# Mutating a nanobody against a LytTr DNA-binding domain protein

The target was a LytTr DNA-binding domain protein from Atopobium deltae.

Target sequence: MVKAACMRGGLLMKVELVQDEQLNDIYVLVRYPQKTETLQRLVTNLRSDAQRLSGMDGQKLCVVPTAQVLYIESVDKRCFAYTDTSVLRLGMPLYEAKARLETCDFVRIARACLVNFNRIASIEPEFNGRLIITLDNAEKLIVSRQYAGIIRKKLDM

Starting nanobody, numbered sequentially along the chain: EVQLVESGGGLVQPGGSLRLSCAASGRPIAHLNVAWFRQAPGQEREFVAGIRAIESEILYADSVRGRFTNSRDNSKNTLYLQMNSLRAEDTAVYYCAADRHRSSSETPEPSYMEYWGQGTLVTVSS

Modelled complex:
Amino acid sequence: MVKAACMRGGLLMKVELVQDEQLNDIYVLVRYPQKTETLQRLVTNLRSDAQRLSGMDGQKLCVVPTAQVLYIESVDKRCFAYTDTSVLRLGMPLYEAKARLETCDFVRIARACLVNFNRIASIEPEFNGRLIITLDNAEKLIVSRQYAGIIRKKLDM
Amino acid sequence: EVQLVESGGGLVQPGGSLRLSCAASGRPIAHLNVAWFRQAPGQEREFVAGIRAIESEILYADSVRGRFTNSRDNSKNTLYLQMNSLRAEDTAVYYCAADRHRSSSETPEPSYMEYWGQGTLVTVSS
Repeated sequence: MVKAACMRGGLLMKVELVQDEQLNDIYVLVRYPQKTETLQRLVTNLRSDAQRLSGMDGQKLCVVPTAQVLYIESVDKRCFAYTDTSVLRLGMPLYEAKARLETCDFVRIARACLVNFNRIASIEPEFNGRLIITLDNAEKLIVSRQYAGIIRKKLDM
Repeated sequence: EVQLVESGGGLVQPGGSLRLSCAASGRPIAHLNVAWFRQAPGQEREFVAGIRAIESEILYADSVRGRFTNSRDNSKNTLYLQMNSLRAEDTAVYYCAADRHRSSSETPEPSYMEYWGQGTLVTVSS
């Protein structure tokens, strides 16, 4: 019987935990020999887990980690964030959301829509220069022709 | 792709109650405008009740207000219609429908709905 654990081939980055009772929250220090794509992904993931987004679900104020957000859409000049179970009305316009969430890998896919790149399961071509994004909750989004080049560039790094 | 499956229809006496369910798959129901429509023989489909994705606004047709309660359970991805004080004129095939439009000011109409269930028959008869 072959175990899946045999997939582990080499050494991974070292993780060290140091307790410091003077801290009020987790402090992460990443030491690295040179900047790599792997380092940038790690930092992006850490920032996404650390950042929160607040919005209204009807009358209820909700605060969620940005990692839970699938995409953000502007409708009638109002901005909405979509999680697996809710739609939250944000208190900012789309351009401001894009600026604040750029470090969390939110990327414009249409004039009125930002997607959380970390929630994408697959991307495939569609006709007329568009792309189809499938999110990890199986929901599909269309990347309009105008923004498809930006998505391809981010994938092709 | 969104799929909708209704259940809970049946025969009931006037003044009785019935609860319809609509199970959704393919997308979180929380992201959709969802609605119940009904169609009596020889009639066009008419709006009964709805819940908008944005603001969670609940809407009712005047003919059912106060008698029907529309609700959803996002964790079960299911829309419900509790029908009380049923009348003979409530007899119809009831349809679950959904769309992704983001207008906040329109009463749902059949022509705007993107996805439909197959329907469940409700008969109110003595």

All structures and binding outcomes described here were predicted by computer rather than measured.

## The CDR1 and CDR2 loops, and position 102 in CDR3

In the first trial, predicted binding after Ala53Leu was worse than that of the parent sequence, meaning the best design so far. The binder's Ala53, in CDR2, had only grazed the target's Val87, and with leucine there the nanobody could not be placed reliably. There may have been too little room for a larger side chain, and the mutation was dropped.

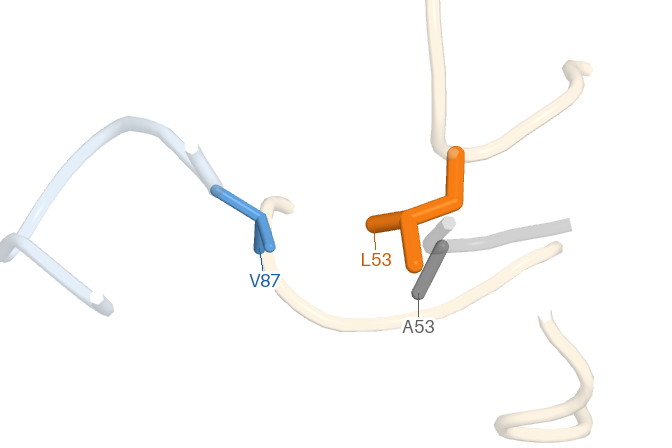
Ala53Leu beside target Val87, with the old side chain in gray, the new one in orange and the target in blue. The close-ups each come from a single predicted structure, whose polar contacts are dashed; the text counts only contacts that most of the models share.

Between the parent sequence and Arg27His + Ala30Gln + Glu55Asp, the better predicted binder was the parent, by far. In CDR1, Arg27 had formed a salt bridge with target Glu139 and Ala30 had rested against target Thr85, while Glu55 in CDR2 had paired with target Arg78. The variant had no dependable binding mode. Mostly neutral histidine and shorter aspartate could each have weakened a charge pair, though their effects could not be separated.

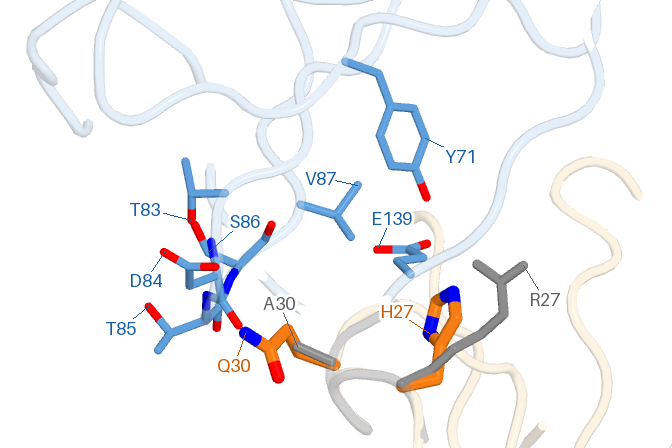
Arg27His and Ala30Gln overlaid on the parent's pose, near target Thr85, Ser86 and Glu139.

With Arg102Pro, the parent sequence was expected to be roughly matched as a binder. Arg102, in CDR3, had lain against target Val75 and Tyr82 and hydrogen bonded to the tyrosine. Proline kept only the Val75 contact, which suggested that the hydrogen bond was dispensable. The tie left the parent in place.

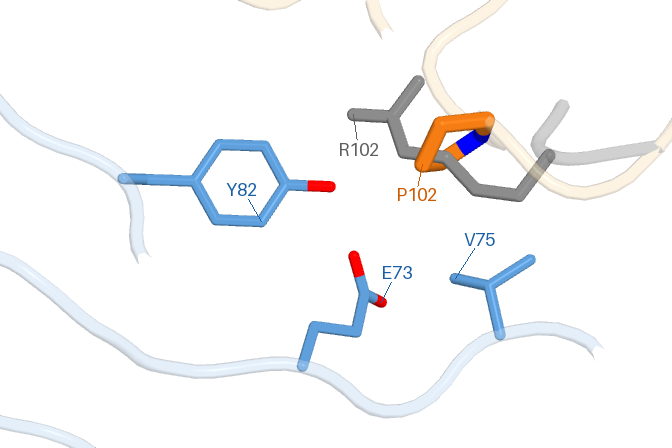
Arg102Pro with target Glu73, Val75 and Tyr82.

The call for Ala30His + His31Val + Ile54Trp was that predicted binding went sharply down. The binder's His31 had nestled against target Tyr82 and Val87 and hydrogen bonded to Glu139 and the Thr83 backbone, while Ala30 and Ile54 had touched target Thr85 and Phe80, respectively. No convincing complex emerged. Valine's side chain cannot make those hydrogen bonds, and the new rings at 30 and 54 may have crowded the surface.

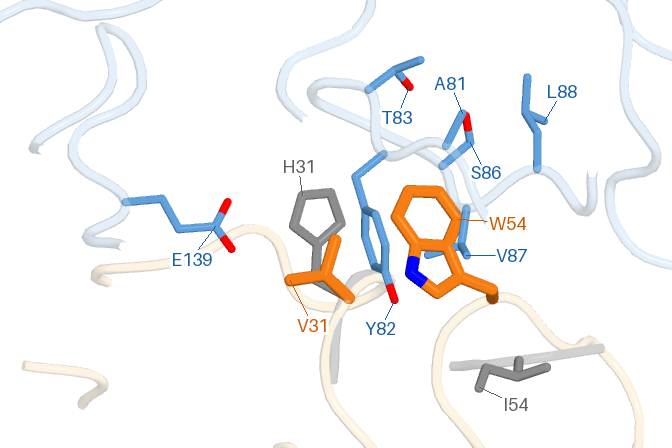
His31Val and Ile54Trp overlaid on the parent's pose, with target Tyr82, Thr83, Val87 and Glu139.

Gly26Met + Ala53Asp + Arg100Lys left the modelled hold on the target looser than that of the parent sequence. Gly26 had brushed target Ala138 and Glu139, Ala53 had skimmed target Val87, and Arg100 in CDR3 had no consistent partner. The variant's placement was uncertain, and such faint contacts explained little. As in the first trial, a larger residue at 53 may have fitted poorly.

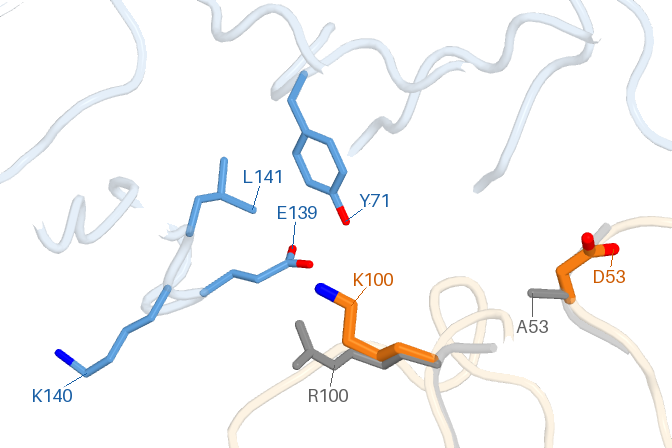
Arg100Lys and Ala53Asp overlaid on the parent's pose, with target Tyr71, Glu139, Lys140 and Leu141.

Computed binding after His31Leu + Glu55Trp + Arg102Leu was far worse than that of the parent sequence. Hydrophobic side chains replaced the groups behind His31's hydrogen bonds, Glu55's salt bridge to target Arg78 and Arg102's hydrogen bond to target Tyr82. The nanobody no longer docked in a well-defined way, plausibly because those polar contacts had helped orient it.

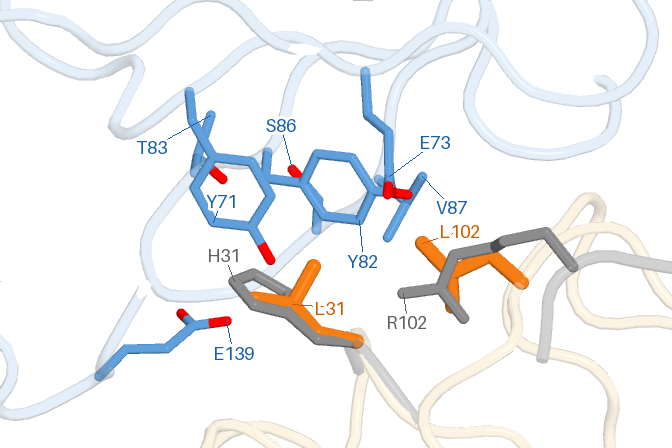
His31Leu and Arg102Leu overlaid on the parent's pose, near target Tyr82, Thr83 and Glu139.

Of the parent sequence and the Arg102Ser variant, the parent was predicted to bind better. Serine made only glancing contact with target Val75 and Asp76 and lost arginine's interactions with target Tyr82. Since proline had been tolerated without the hydrogen bond, the likelier cost was the loss of nonpolar surface.

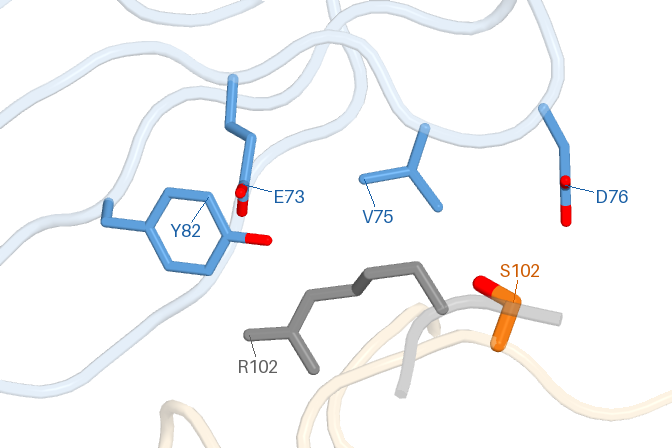
Arg102Ser with target Glu73, Val75, Asp76 and Tyr82.

Against Gly26Arg + Ile54Met + Ser103Thr, the parent sequence was expected to remain much the better binder. Ile54 had leaned on target Phe80, whereas Gly26 and Ser103 had only skirted the target, the latter near Asp76. No trustworthy arrangement was found for the variant. Flexible methionine may have suited the aromatic ring less well, or CDR1 may have needed glycine's backbone freedom.

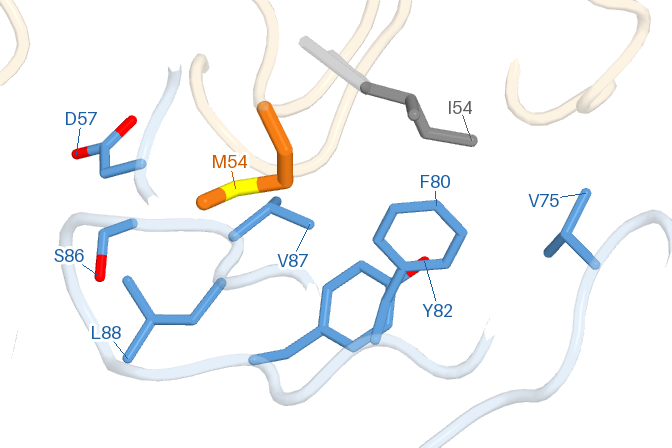
Ile54Met overlaid on the parent's pose, among target Val75, Phe80, Tyr82 and Val87.

For Arg102Phe, the forecast was that binding stayed about flat. The ring gave up arginine's hydrogen bond and its contact with target Val75, settling against target Phe80, Tyr82 and Val87, while the binder's Ile54 picked up target Asp57. Nonpolar contact apparently made up for the losses, but the mutation was not adopted.

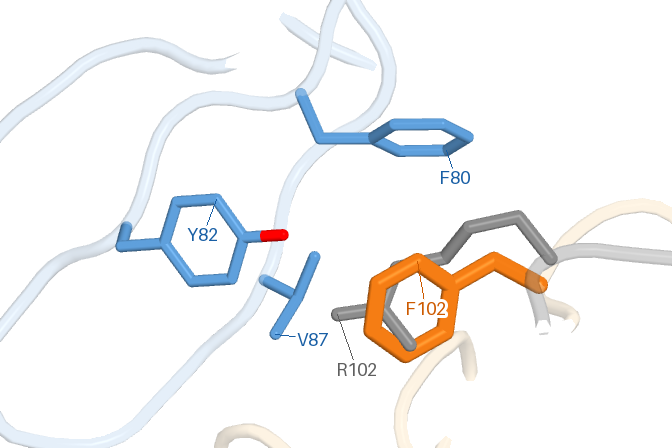
Arg102Phe with target Phe80, Tyr82 and Val87, the parent superimposed on the new pose.

Arg102Leu left the predicted hold about as it was in the parent sequence, which was again retained. Leucine sat against target Phe80 and Tyr82, Ile54 gained contact with target Val87, and His31 lost its hydrogen bond to target Glu139. Because leucine alone was tolerated, the earlier loss with His31Leu + Glu55Trp + Arg102Leu probably owed more to position 31, position 55 or both.

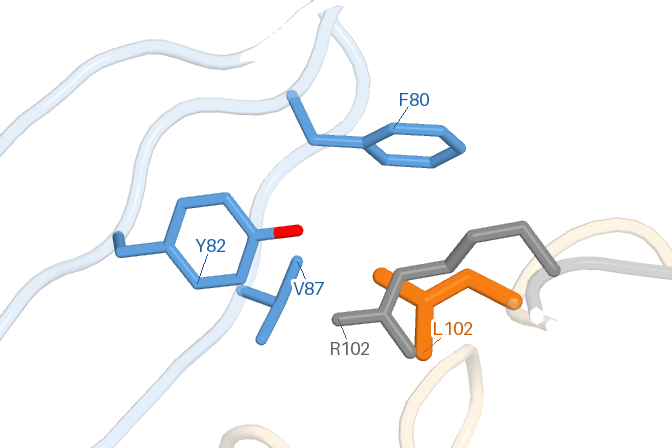
Arg102Leu with target Phe80, Tyr82 and Val87, the parent superimposed on the new pose.

## Around target Phe80 and Thr85, and along CDR3

Predicted binding after Ile54Leu + Arg102Lys + Tyr112Asp was far better than that of the parent sequence, and this variant became the new parent. Leu54 reached target Val75 as well as Phe80, so its different branching may have fitted that hydrophobic patch better. Lys102 held none of arginine's contacts consistently, and position 112 in CDR3 had no regular partner before or after. With the mutations made together, none could take the credit alone.

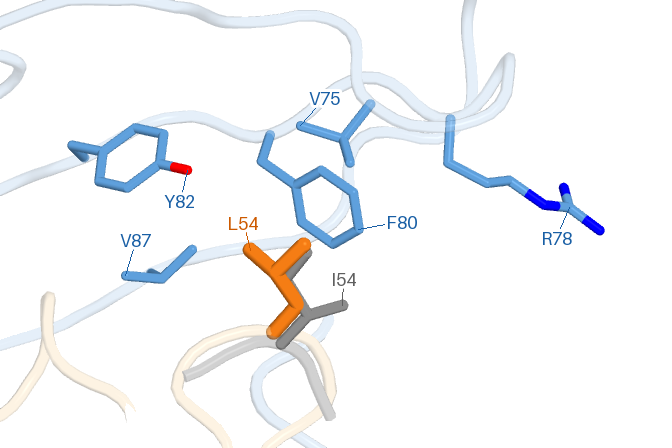
Ile54Leu among target Val75, Arg78, Phe80, Tyr82 and Val87.

Between this new parent sequence and Glu109Lys, the parent was by far the better modelled binder. Neither residue at this CDR3 position made lasting contact with the target, yet the nanobody shifted. Ala30 came away from target Thr85 and Ser86, and Arg27 stopped lying against target Glu139 and gained a salt bridge to target Glu73. Leu54 also met target Val87, and Glu55 gained a backbone hydrogen bond with target Asp57. The charge reversal presumably acted indirectly, through loop shape or longer-range electrostatics.

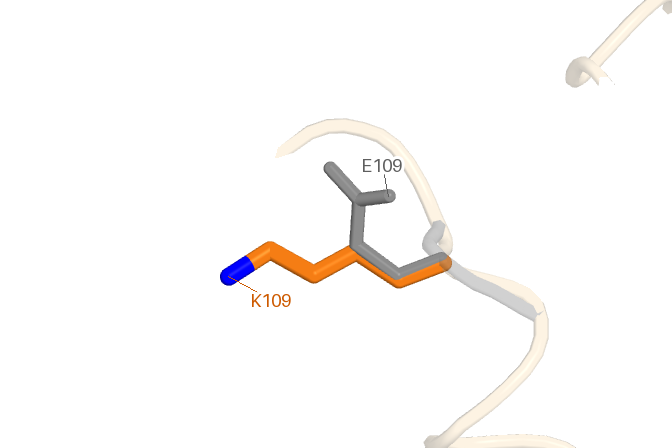
Glu109Lys with the parent superimposed on the new pose and no target residue close enough to draw.

Set against Glu55Met, the parent sequence was expected to stay far ahead as a binder. In this parent, Glu55 formed a salt bridge with target Arg89. Methionine offered similar reach without the charge, and the variant found no clear position on the target. This single mutation suggested that the negative charge at 55 was important.

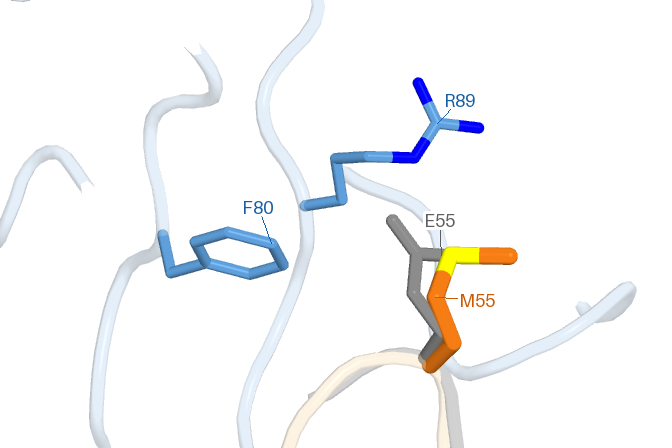
Glu55Met overlaid on the parent's pose, beside target Phe80 and Arg89.

The call for Ala30Ser was that computed binding went down. Alanine's methyl group had tucked against target Thr85 and Ser86, whereas serine merely brushed target Val87. The binder's Ser103 also lost a hydrogen bond to target Asp76. A hydroxyl is costly to bury without a partner, which may be why so small a change mattered.

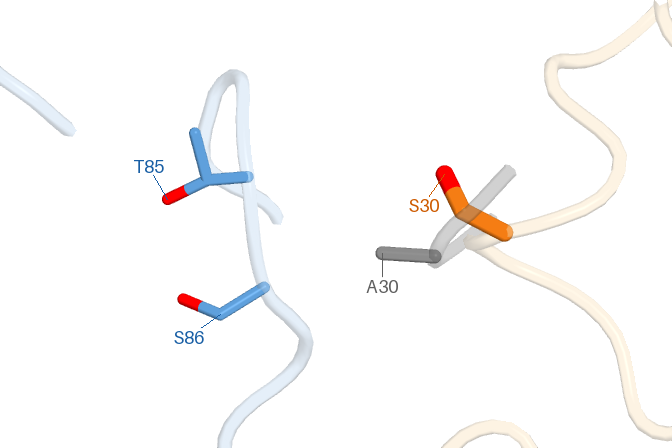
Ala30Ser beside target Thr85 and Ser86.

Arg100Asp left the predicted hold tighter than that of the parent sequence, and it was carried forward. In the parent, Arg100 had a hydrogen bond to target Tyr71 and a salt bridge with target Glu73, while aspartate had no stable contact. Elsewhere, Lys102 came to rest on target Val75 and Ser103 lost its bond to target Asp76. These contacts did not readily explain the gain, though CDR3 may have settled into a more favorable shape.

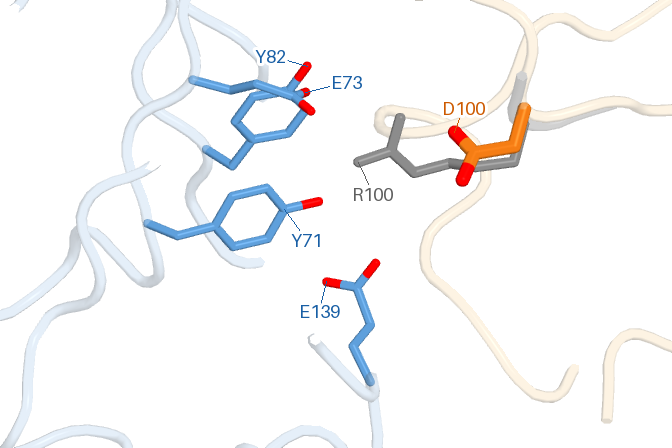
Arg100Asp with target Tyr71, Glu73, Tyr82 and Glu139.

## The loops facing target Val75, Asp57 and Glu139

Modelled binding after Leu54Ile + Ser103Ala + Ser111Glu was far worse than that of the updated parent sequence. Ile54 still touched target Val75 and Phe80, Ala103 grazed target Val75 and Asp76 as serine had, and position 111 remained without a steady partner. Lys102 even gained a salt bridge to target Glu73, so the contacts left the loss unexplained. The result fitted a preference for leucine at 54 without isolating it.

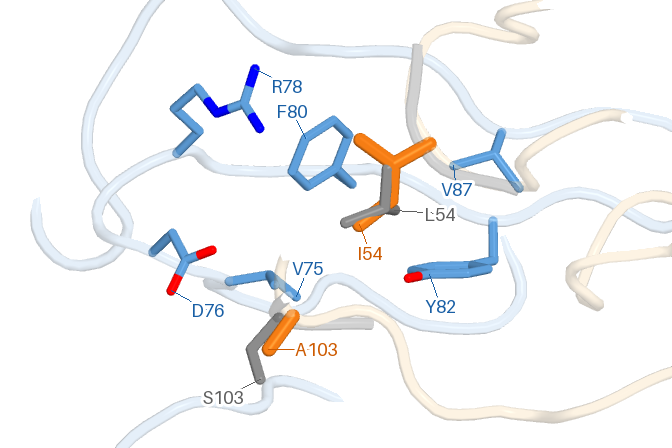
Leu54Ile and Ser103Ala with target Val75, Asp76 and Phe80.

Of the parent sequence and Pro28Gly + Ser56Thr + Ser103Tyr, the predictions strongly favored the parent. Pro28 in CDR1 had pressed against target Glu139, Ser56 in CDR2 had hydrogen bonded to target Asp57, and Ser103 had sat at the rim. The variant could not be docked with confidence. Glycine may have loosened CDR1, or the larger residues at 56 and 103 may have fitted badly.

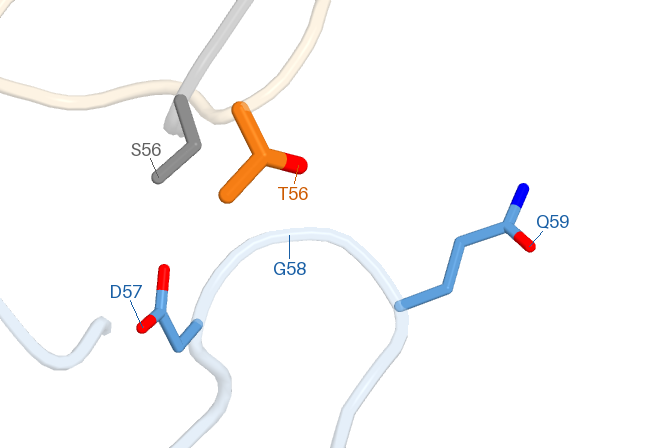
Ser56Thr overlaid on the parent's pose, near target Asp57, Gly58 and Gln59.

Had Arg27Asp + Glu55Asp + Lys102Glu gone ahead, it was expected to fall far short of the parent sequence. Arg27 had paired with target Glu139, Glu55 had bridged target Arg78 and Arg89 while touching Phe80, and Lys102 had met target Val75 and hydrogen bonded to Tyr82. No reliable complex was predicted. Aspartate at 27 probably repelled Glu139, aspartate at 55 may have lacked reach, and glutamate at 102 would have approached the target's acidic Glu73 and Asp76.

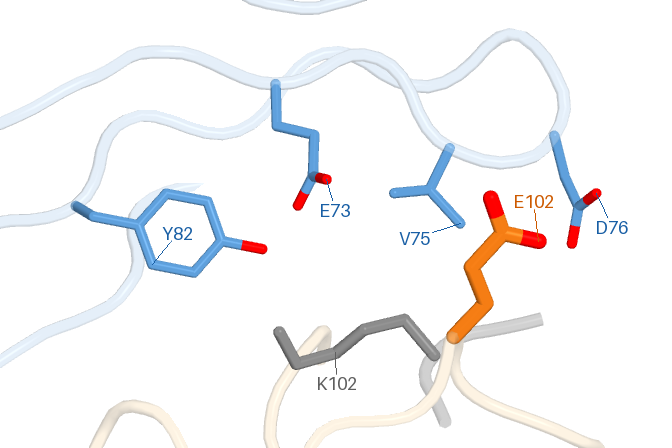
Lys102Glu overlaid on the parent's pose, with target Glu73, Val75, Asp76 and Tyr82.

## The whole interface

The best design carried Ile54Leu + Arg100Asp + Arg102Lys + Tyr112Asp. It was predicted to bind far better than the starting nanobody, through a confidently modelled interface.

Final sequence: EVQLVESGGGLVQPGGSLRLSCAASGRPIAHLNVAWFRQAPGQEREFVAGIRALESEILYADSVRGRFTNSRDNSKNTLYLQMNSLRAEDTAVYYCAADDHKSSSETPEPSDMEYWGQGTLVTVSS

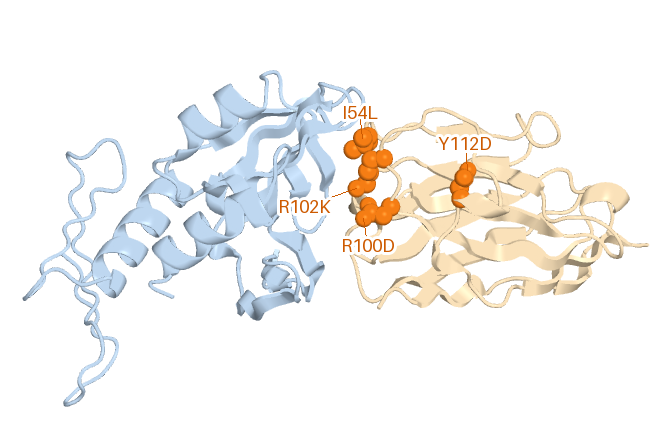
The final complex, with the target in pale blue, the binder in pale orange and the side chains that differ from the start as orange spheres.

In CDR1, the predictions favored a positive Arg27 and a rigid Pro28 beside target Glu139, a small nonpolar Ala30 against target Thr85 and Ser86, and His31 lying on target Tyr82 while hydrogen bonding to Glu139 and the Thr83 backbone. Of these, only position 30 was tested alone. The framework's Asn74, never mutated, added a hydrogen bond to the backbone of target Thr85.

In CDR2, they favored a small residue at 53, leucine at 54 across target Val75 and Phe80, glutamate at 55 reaching target Arg78 and Arg89, and Ser56 bonding to target Asp57. In CDR3, position 102 near target Val75 and Tyr82 accepted varied side chains with some hydrocarbon surface. Acidic residues were preferred at 100 and 109 despite lacking steady contacts, although other variants that added acids fared poorly.

The predictions argued most directly against removing the charge at 55, reversing it at 109, enlarging 53, or placing serine at 30 or 102. They also disfavored every combination that replaced Arg27, Pro28 or His31.